# Redesigning an antibody Fv against an IS110 family transposase

The target was an IS110 family transposase from Eubacteriales, possibly a single domain of it.

Target sequence: MIKENFIYVGIDLHKETHTAVMIDCYNQKLGEITFPNRPADFPKLVTKVKKCNTDGKEVVYGLENAYGYGRALAVWLIDKGYLVKDVNTAISHRQAKHRGAMYRKSDSDDVEAIALATLNMLDKLPNACPNDAY

Starting Fv, numbered sequentially along each chain: VH: QVQLVQSGAEVKKPGSSVKVSCKASGGSFSRNAYSWVRQAPGQGLEWMGGILPLLGKTNYAQKFQGRVTITADESTSTAYMELSSLRSEDTAVYYCARMQVHLGYFDFWGQGTLVTVSS VL: DIQMTQSPSSLSASVGDRVTITCRASQSILMELNWYQQKPGKAPKLLIYAADSLHSGVPSRFSGSGSGTDFTLTISSLQPEDFATYYCQQELDLPLTFGQGTKVEIK

Co-folded model of the target and the binder:
């Protein structure tokens, strides 16, 4: 996959809400959104991503915990044909450390690290399969 | 450059079927959704259904359920729409239209195929 | 199904006029609304996506607004090439549905 053809959406998944950060292939922030963990609100994510995607590039969603609180969102995105990658906690922690060894983590740092991991490891991350029979 | 080229105009009798093709060039065929939208003379646009070849997923408007079949051939980058049990009110221009999933709109349209149903 | 109702169904206007077309959804579609222009004998052409986002290459005299159920397409200063039929289309849910169309004619 050619990294320049995509924008990258890192999503930090929680019980009540999700937070997404959109970056380009140069790690420039394009936008962010927090939305409820309810299927009726999932289109808000896609709308925000479309508005940040002024060049019409393809989109990759990187989800941490796609099999837990994010399962409903992951299934919804995959069912609509979006490209969804599973970002495990160890991968996102390594990306946060590359930003600074002594840098203290915050909620915004977590989601930015997920987005950066999605960008940096585009070809290496597994596709999320929350509904597939194994 | 993306292009959608449809098969030519057809004249059909009531009760018969028509199959319209839509050949796509440019971009990834399987990762785009392909819809069929018709327009009767002097009327508005009507979505009939679509296919996402990546997932093999089809969806049809309820009005056409049971009469329309939408398929795709990845080896030729061609989408097809077959409408059976034709009636005179099926006389329309039939468009194929592409939607990149991430865009959420029809970014490219075929030239349209006129299907005339007359006895 | 989500029904889309446009108004007016037609209008007459002069070059330079400000033109406003409205579109109402039967239920909230958030901002999942597209606007298309169609000239006779041609396929539709995208103008606005996501309610208010201008598609690449579309003149800045076109603008969109609204969210939820009520949406507006505005042409700030009508040009000769803008005489056409305009359609709104919701993209929130299947089946995809269009408004009935608004024909903009020269006065």
């Amino acid at each position: 996959m050619i990294k320049e053809n995509f924008i990258y959406v890192g999503i930090d998944l929680h019980k009540e809400t999700h937070t997404a950060v959109m970056i380009d292939c140069y790690n420039q922030k394009l936008g962010e959104i927090t939305f409820p963990n309810r299927p009726a609100d999932f289109p808000k994510l896609v709308t925000k991503v479309k508005k940040c995607n002024t060049d019409g590039k393809e989109v990759v969603y990187g989800l941490e915990n796609a099999y837990g609180y994010g399962r409903a969102l992951a299934v919804w995105l995959i069912d609509k044909g979006y490209l969804v990658k599973d970002v495990n906690t160890a991968i996102s922690h390594r990306q946060a450390k590359h930003r600074g060894a002594m840098y203290r983590k915050s909620d915004s740092d977590d989601v930015e690290a997920i987005a950066l991991a999605t960008l940096n490891m585009l070809d290496k991350l597994p596709n999320a399969c929350p509904n597939d029979a194994y | 450059q993306v292009q959608l080229v449809q098969s030519g105009a057809e004249v059909k009798k009531p009760g018969s079927s028509v199959k319209v093709s839509c050949k796509a060039s440019g971009g990834s065929f399987s990762r785009n959704a392909y819809s069929w939208v018709r327009q009767a003379p002097g009327q508005g646009l009507e979505w009939m259904g679509g296919i996402l070849p990546l997932l093999g997923k089809t969806n049809y408007a309820q009005k056409f359920q049971g009469r329309v079949t939408i398929t795709a051939d990845e080896s030729t980058s061609t989408a097809y729409m077959e409408l059976s049990s034709l009636r005179s009110e099926d006389t329309a221009v039939y468009y194929c239209a592409r939607m990149q999933v991430h865009l959420g709109y029809f970014d490219f349209w075929g030239q349209g195929t006129l299907v005339t149903v007359s006895s | 199904d989500i029904q889309m109702t446009q108004s007016p169904s037609s209008l007459s206007a002069s070059v330079g006029d400000r033109v406003t077309i409205t579109c109402r959804a039967s239920q909230s579609i958030l901002m999942e609304l597209n606007w298309y222009q169609q000239k006779p004998g041609k396929a539709p052409k995208l103008l606005i996506y996501a309610a208010d986002s201008l598609h690449s290459g579309v003149p800045s005299r076109f603008s969109g607004s609204g969210s939820g159920t009520d949406f507006t397409l505005t042409i700030s200063s009508l040009q000769p090439e803008d005489f056409a039929t305009y359609y709104c289309q919701q993209e929130l849910d299947l089946p995809l549905t269009f408004g009935q169309g608004t024909k903009v004619e020269i006065k």

All structures and binding effects here were computed, and experiments would be needed to confirm them.

## Design 1: VH Val101Ile with VL Tyr49Asp, Ser53Met and Leu92Ile

Combining VH Val101Ile with VL Tyr49Asp, Ser53Met and Leu92Ile sent computed binding sharply down. In the starting Fv, VH Val101 in CDR-H3 rested against target Gly81 and Tyr82. On VL, framework Tyr49 lay against target Lys50, Ser53 in CDR-L2 grazed target Lys51, and Leu92 in CDR-L3 met target Pro43.

The variant could not be placed reliably on the target, so no particular contact or change could be blamed. The starting Fv remained the incumbent, the best design so far.

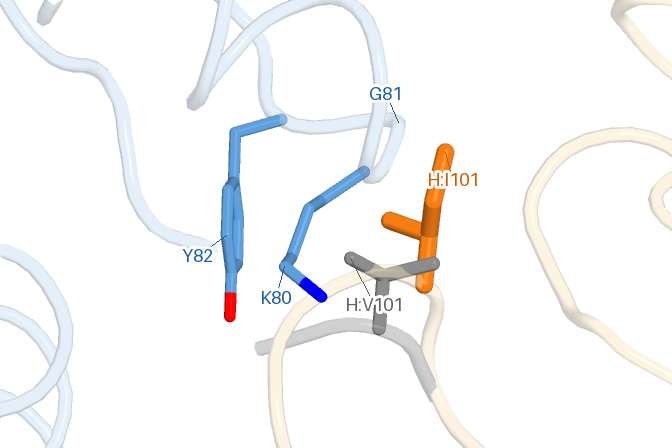
VH Val101Ile is overlaid on the starting pose, with the old side chain gray, the new one orange, and target Lys80, Gly81 and Tyr82 blue. Here and below, any dashes link polar atoms that lie close in one sampled model; only those that persist from model to model count as bonds in the text.

## Design 2: VH His102Asp

VH His102Asp, in CDR-H3, came out ahead in the prediction. Histidine had hydrogen-bonded to the backbone of target Gly56 and Lys57 and lain against Lys57, Glu58, Val59 and Tyr82. Aspartate instead settled against target Val59 and hydrogen-bonded to its backbone, while VH Val101 lost contact with target Gly81.

Val59 lies in a strand, and a carboxylate is a good acceptor for an exposed backbone NH. A well-placed bond may therefore have outweighed broader contact. This design became the incumbent.

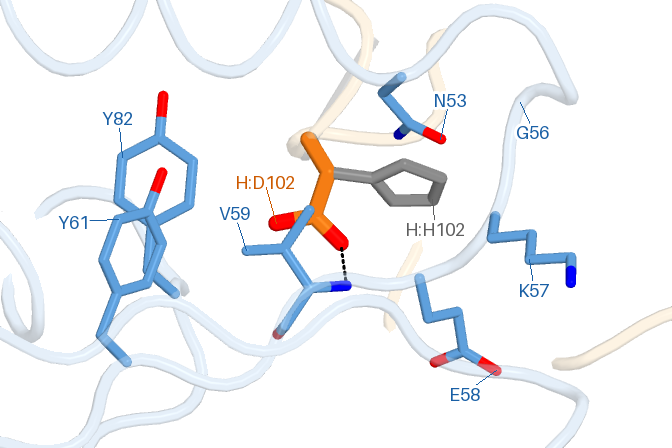
VH His102Asp is shown beside target Gly56, Lys57, Glu58, Val59 and Tyr82.

## Design 3: VH Ala33Thr, Leu52Met and Leu54Val with VL Met31Glu

Together, VH Ala33Thr, Leu52Met and Leu54Val and VL Met31Glu were favored by the calculation. In CDR-L1, VL Met31 had simply leaned on target Lys51, whereas glutamate formed a salt bridge with it and also reached target Thr47. In CDR-H2, VH Met52 fitted against target Gly81, which leucine had only brushed, and VH Val54 gave up a faint contact with the same glycine. VH position 33, in CDR-H1, made no lasting contact in either form.

The new charge pair and closer packing were both plausible contributors, although neither was tested alone. All four changes were carried forward.

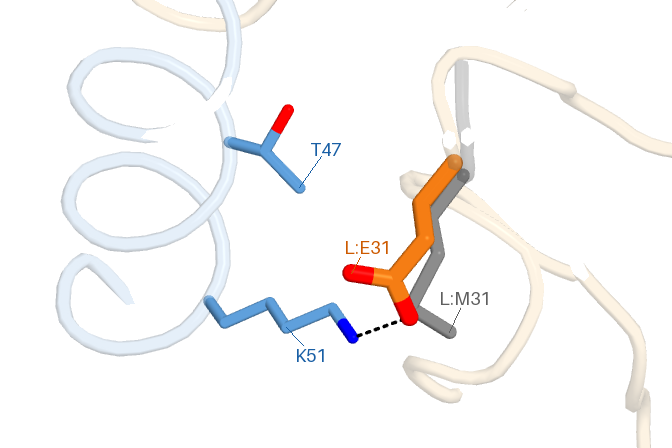
VL Met31Glu is shown with target Thr47 and Lys51.

## Design 4: VL Glu91Tyr

VL Glu91Tyr, in CDR-L3, left computed binding about the same. Glutamate had formed a salt bridge with target Lys50, which tyrosine hardly reached. Elsewhere, VH Phe29 came against target Glu58 and VH Ser30 gained hydrogen bonding to it, perhaps offsetting the loss. The incumbent kept its glutamate.

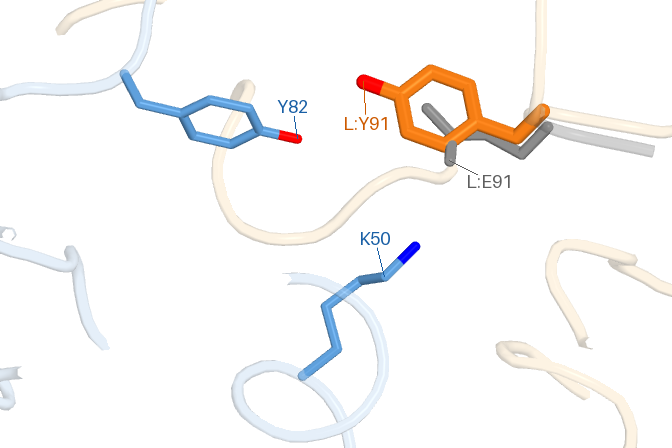
VL Glu91Tyr is shown near target Lys50 and Tyr82.

## Design 5: VH Gly104Tyr

The CDR-H3 change VH Gly104Tyr was expected to hurt binding severely. Glycine had only skimmed target Lys50, while tyrosine lay against target Tyr82, so the contacts did not explain the result. Glycine fits tight spaces and adopts backbone angles that other residues resist, and the loop may have needed either property. The change was discarded.

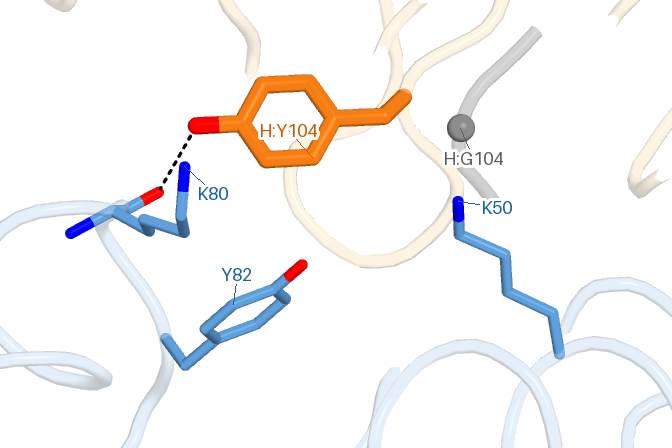
VH Gly104Tyr is shown among target Lys50, Lys80 and Tyr82.

## Design 6: VL Leu30Phe

With VL Leu30Phe in CDR-L1, the prediction came out level with the incumbent. Both side chains rested on target Pro43, so the larger ring found no new partner. VH Arg31 exchanged its salt bridge to target Glu58 for contacts with target Gly81 and Leu83, and VH Asp102 no longer sat close to the like charge of Glu58. The VL Leu92 backbone also gained a hydrogen bond to target Lys80. These shifts apparently balanced out, and leucine stayed.

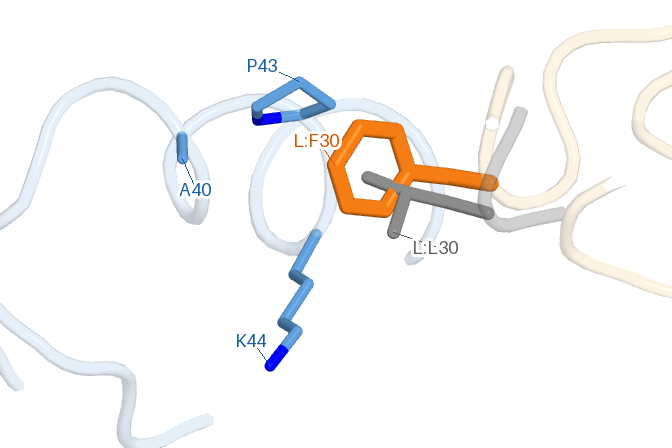
VL Leu30Phe is shown with target Ala40, Pro43 and Lys44.

## Design 7: VH Thr33Ala, Met52Leu and Asp102His with VL Glu31Met

Restoring starting residues through VH Thr33Ala, Met52Leu and Asp102His and VL Glu31Met was strongly disfavored by the calculation. VH His102 bonded to the backbone of target Gly56 and Lys57 in place of Val59. VL Met31 could not keep the salt bridge to target Lys51, VH Leu52 only grazed target Lys80 and Gly81, and VH position 33 still had no stable partner.

The result supported the combined value of the earlier changes without separating them. The incumbent was retained.

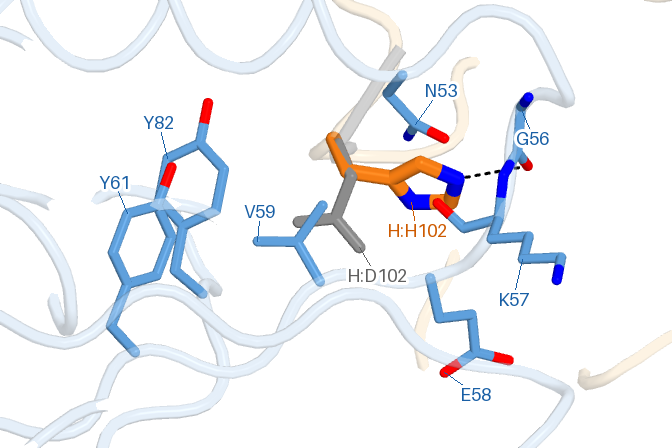
VH Asp102His is shown along target Gly56, Lys57, Glu58 and Val59.

## Design 8: VH Leu55Asp

VH Leu55Asp, in CDR-H2, was expected neither to help nor to hurt. Leucine had made glancing contact with target Ile78, Asp79 and Gly81, and aspartate made none that persisted. This peripheral side chain probably contributed little, and the change was not kept.

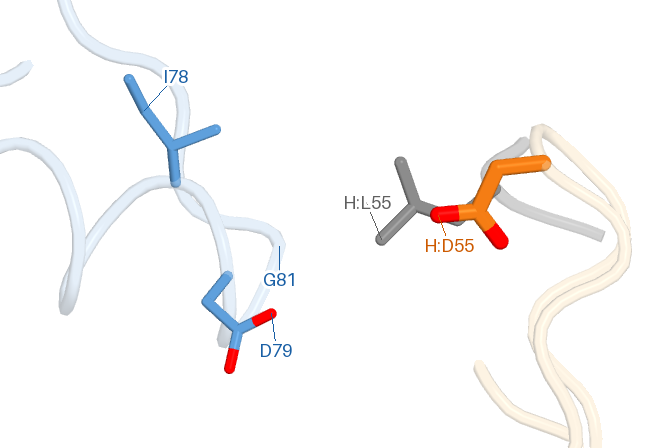
VH Leu55Asp is shown near target Ile78, Asp79 and Gly81.

## Design 9: VH Asp102Lys

Reversing a charge with VH Asp102Lys made computed binding go down. Aspartate had sat close to the like charge of target Glu58, whereas lysine formed a salt bridge with it and hydrogen-bonded to the backbone of target Gly56. However, the bond to target Val59 disappeared, VH Arg31 lost its own bridge to Glu58, and VH Leu103 left Gly56.

Both lysine and histidine lacked the Val59 backbone bond, which suggested that it mattered more than complementing the nearby charge. Aspartate stayed.

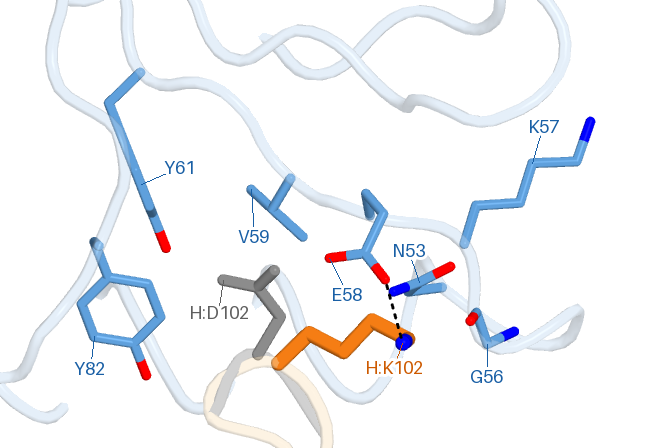
VH Asp102Lys is shown beside target Gly56, Lys57, Glu58 and Val59.

## Design 10: VL Leu30Val

The design carrying VL Leu30Val was superior by the score. Leucine had contacted target Pro43, and the shorter, branched valine met both Pro43 and Lys44 in the same helix. In CDR-L3, VL Asp93 gained a salt bridge to target Lys80, and the VL Leu92 backbone hydrogen-bonded to that lysine. VH Arg31 traded its bridge to target Glu58 for contact with target Leu83.

Phenylalanine had produced some of these shifts without a predicted gain, so valine's advantage may have been a closer fit against the helix. This design became the incumbent.

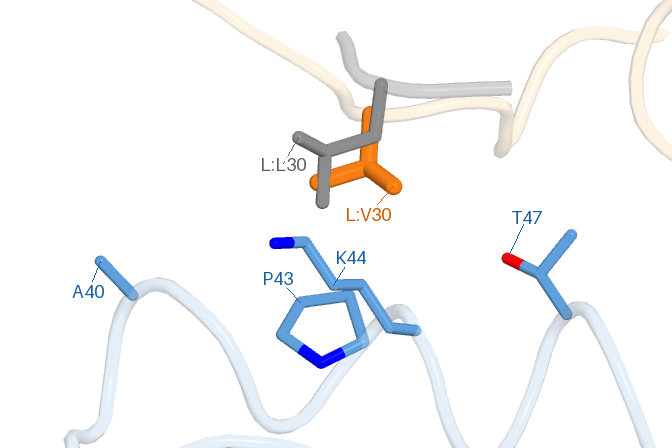
VL Leu30Val is shown with target Ala40, Pro43, Lys44 and Thr47.

## Design 11: VL Glu32Met

VL Glu32Met, in CDR-L1, made no clear difference to the prediction. Glutamate had hydrogen-bonded to target Thr47 and paired with target Lys50, whereas methionine lay against target Pro43 and Val46. This nonpolar contact, along with a new bond from the VH Ser30 backbone to target Glu58, may have compensated for the lost polar interactions. The incumbent stood.

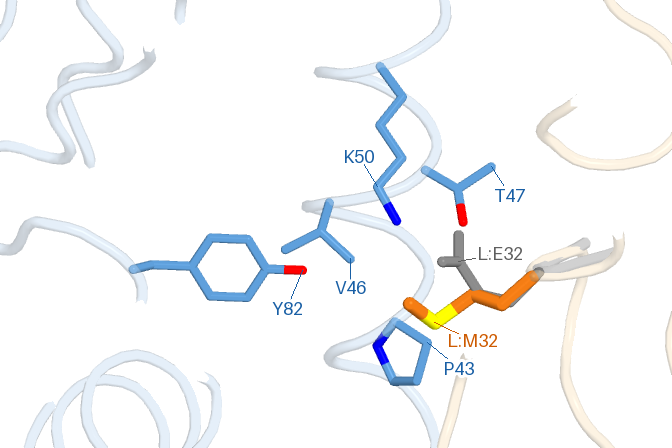
VL Glu32Met is shown among target Pro43, Val46, Thr47 and Lys50.

## Design 12: VH Ser30Arg and Asp102His with VL Glu32Met and Glu91Asp

The combination of VH Ser30Arg and Asp102His with VL Glu32Met and Glu91Asp came out behind in the prediction. In CDR-H1, VH Arg30 lost serine's hydrogen bond to target Glu58, although VH Arg31 regained its bridge there. VH His102 bonded to the backbone of target Lys57 instead of Val59. VL Met32 exchanged polar interactions for contact with target Pro43, while VL Asp91 preserved the bridge to target Lys50.

Earlier designs made histidine a likely contributor, but its share could not be isolated. None of the changes was kept.

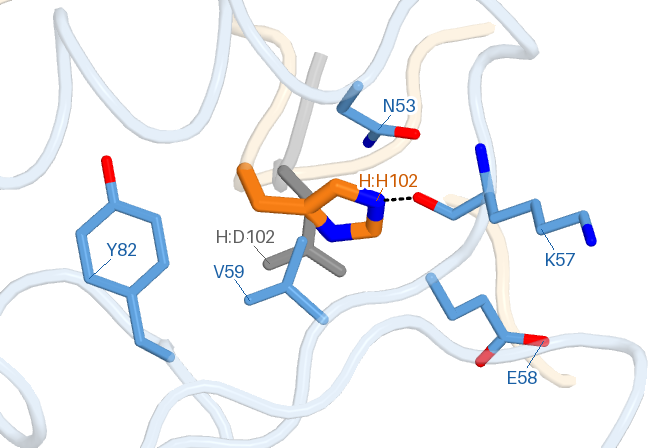
VH Asp102His is shown with target Lys57, Glu58, Val59 and Tyr82.

## Design 13: VL Asp93Ser

After VL Asp93Ser, computed binding held roughly steady. The salt bridge to target Lys80 gave way to a marginal contact. Surface charge pairs often yield little because water already solvates both partners, and this one was probably not the main source of the predicted gain from VL Leu30Val. The incumbent was unchanged.

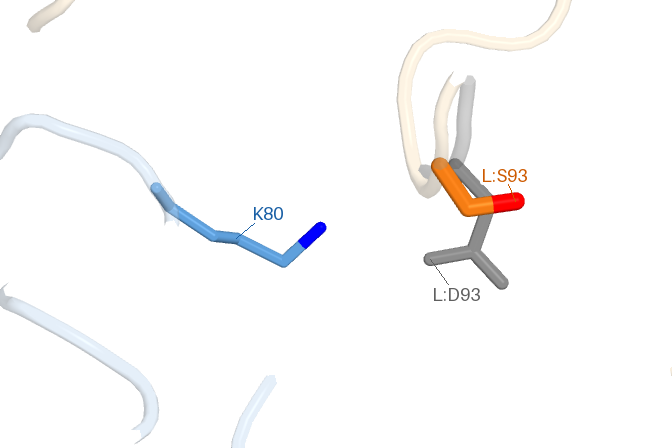
VL Asp93Ser is shown beside target Lys80.

## Design 14: VH Val101Met and Leu103Val with VL Tyr49Phe and Ser53Leu

VH Val101Met and Leu103Val, joined by VL Tyr49Phe and Ser53Leu, gave a design far inferior by the score. VH Met101 still met target Gly81 and Tyr82, VH Val103 still met target Gly56, and VL Phe49 brushed target Lys50 as tyrosine had. VL Leu53 made fuller contact with target Lys51. Elsewhere, VH Arg31 shifted from target Leu83 to Glu58, and VL Glu32 and Ala50 added contacts with target Lys50 and Lys51, respectively.

These contacts did not explain so large a drop. Design 1 had also altered VH Val101 and VL Tyr49 and Ser53, hinting that at least one was sensitive to replacement. The changes were rejected.

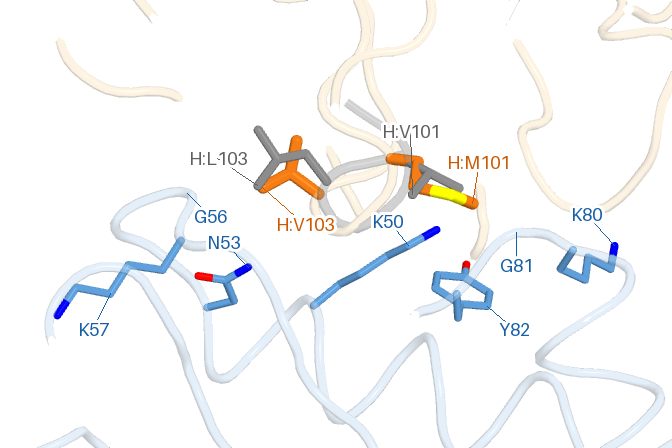
VH Val101Met and Leu103Val are shown with target Gly56, Gly81 and Tyr82.

## The resulting Fv

Design 10 was the best overall and came out far ahead of the start in the prediction, with a confidently modelled interface. It carried VH Ala33Thr, Leu52Met, Leu54Val and His102Asp, together with VL Leu30Val and Met31Glu.

Final sequence: VH: QVQLVQSGAEVKKPGSSVKVSCKASGGSFSRNTYSWVRQAPGQGLEWMGGIMPVLGKTNYAQKFQGRVTITADESTSTAYMELSSLRSEDTAVYYCARMQVDLGYFDFWGQGTLVTVSS VL: DIQMTQSPSSLSASVGDRVTITCRASQSIVEELNWYQQKPGKAPKLLIYAADSLHSGVPSRFSGSGSGTDFTLTISSLQPEDFATYYCQQELDLPLTFGQGTKVEIK

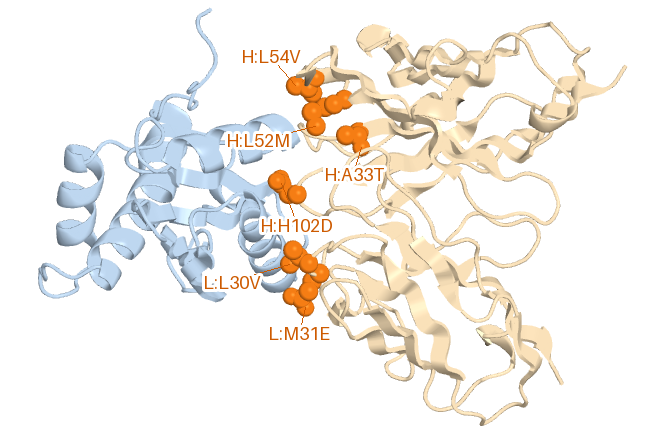
The final complex is shown with the target pale blue, the Fv pale orange, and side chains that differ from the start as orange spheres.

## What the target wants from a binder

The predictions most clearly favored aspartate at VH 102, bonded to the backbone of target Val59, and a compact valine at VL 30, against target Pro43 and Lys44. They also favored a group of changes that placed VL Glu31 beside target Lys51 and VH Met52 against target Gly81.

In the preferred model, acidic VL residues faced the target's helical lysines, with Glu31 and Asp52 at Lys51 and Glu32 and Glu91 at Lys50. Nonpolar VH Val101 and Leu103 covered target Gly81, Tyr82 and Gly56. Not every salt bridge was needed, since VL Glu32, Glu91 and Asp93 each tolerated an uncharged replacement on its own.

The calculations argued against histidine or lysine at VH 102, a bulky tyrosine in place of VH Gly104, and the combinations that replaced VH Val101 along with VL Tyr49 and Ser53. Adding a contact or a salt bridge did not reliably raise predicted binding.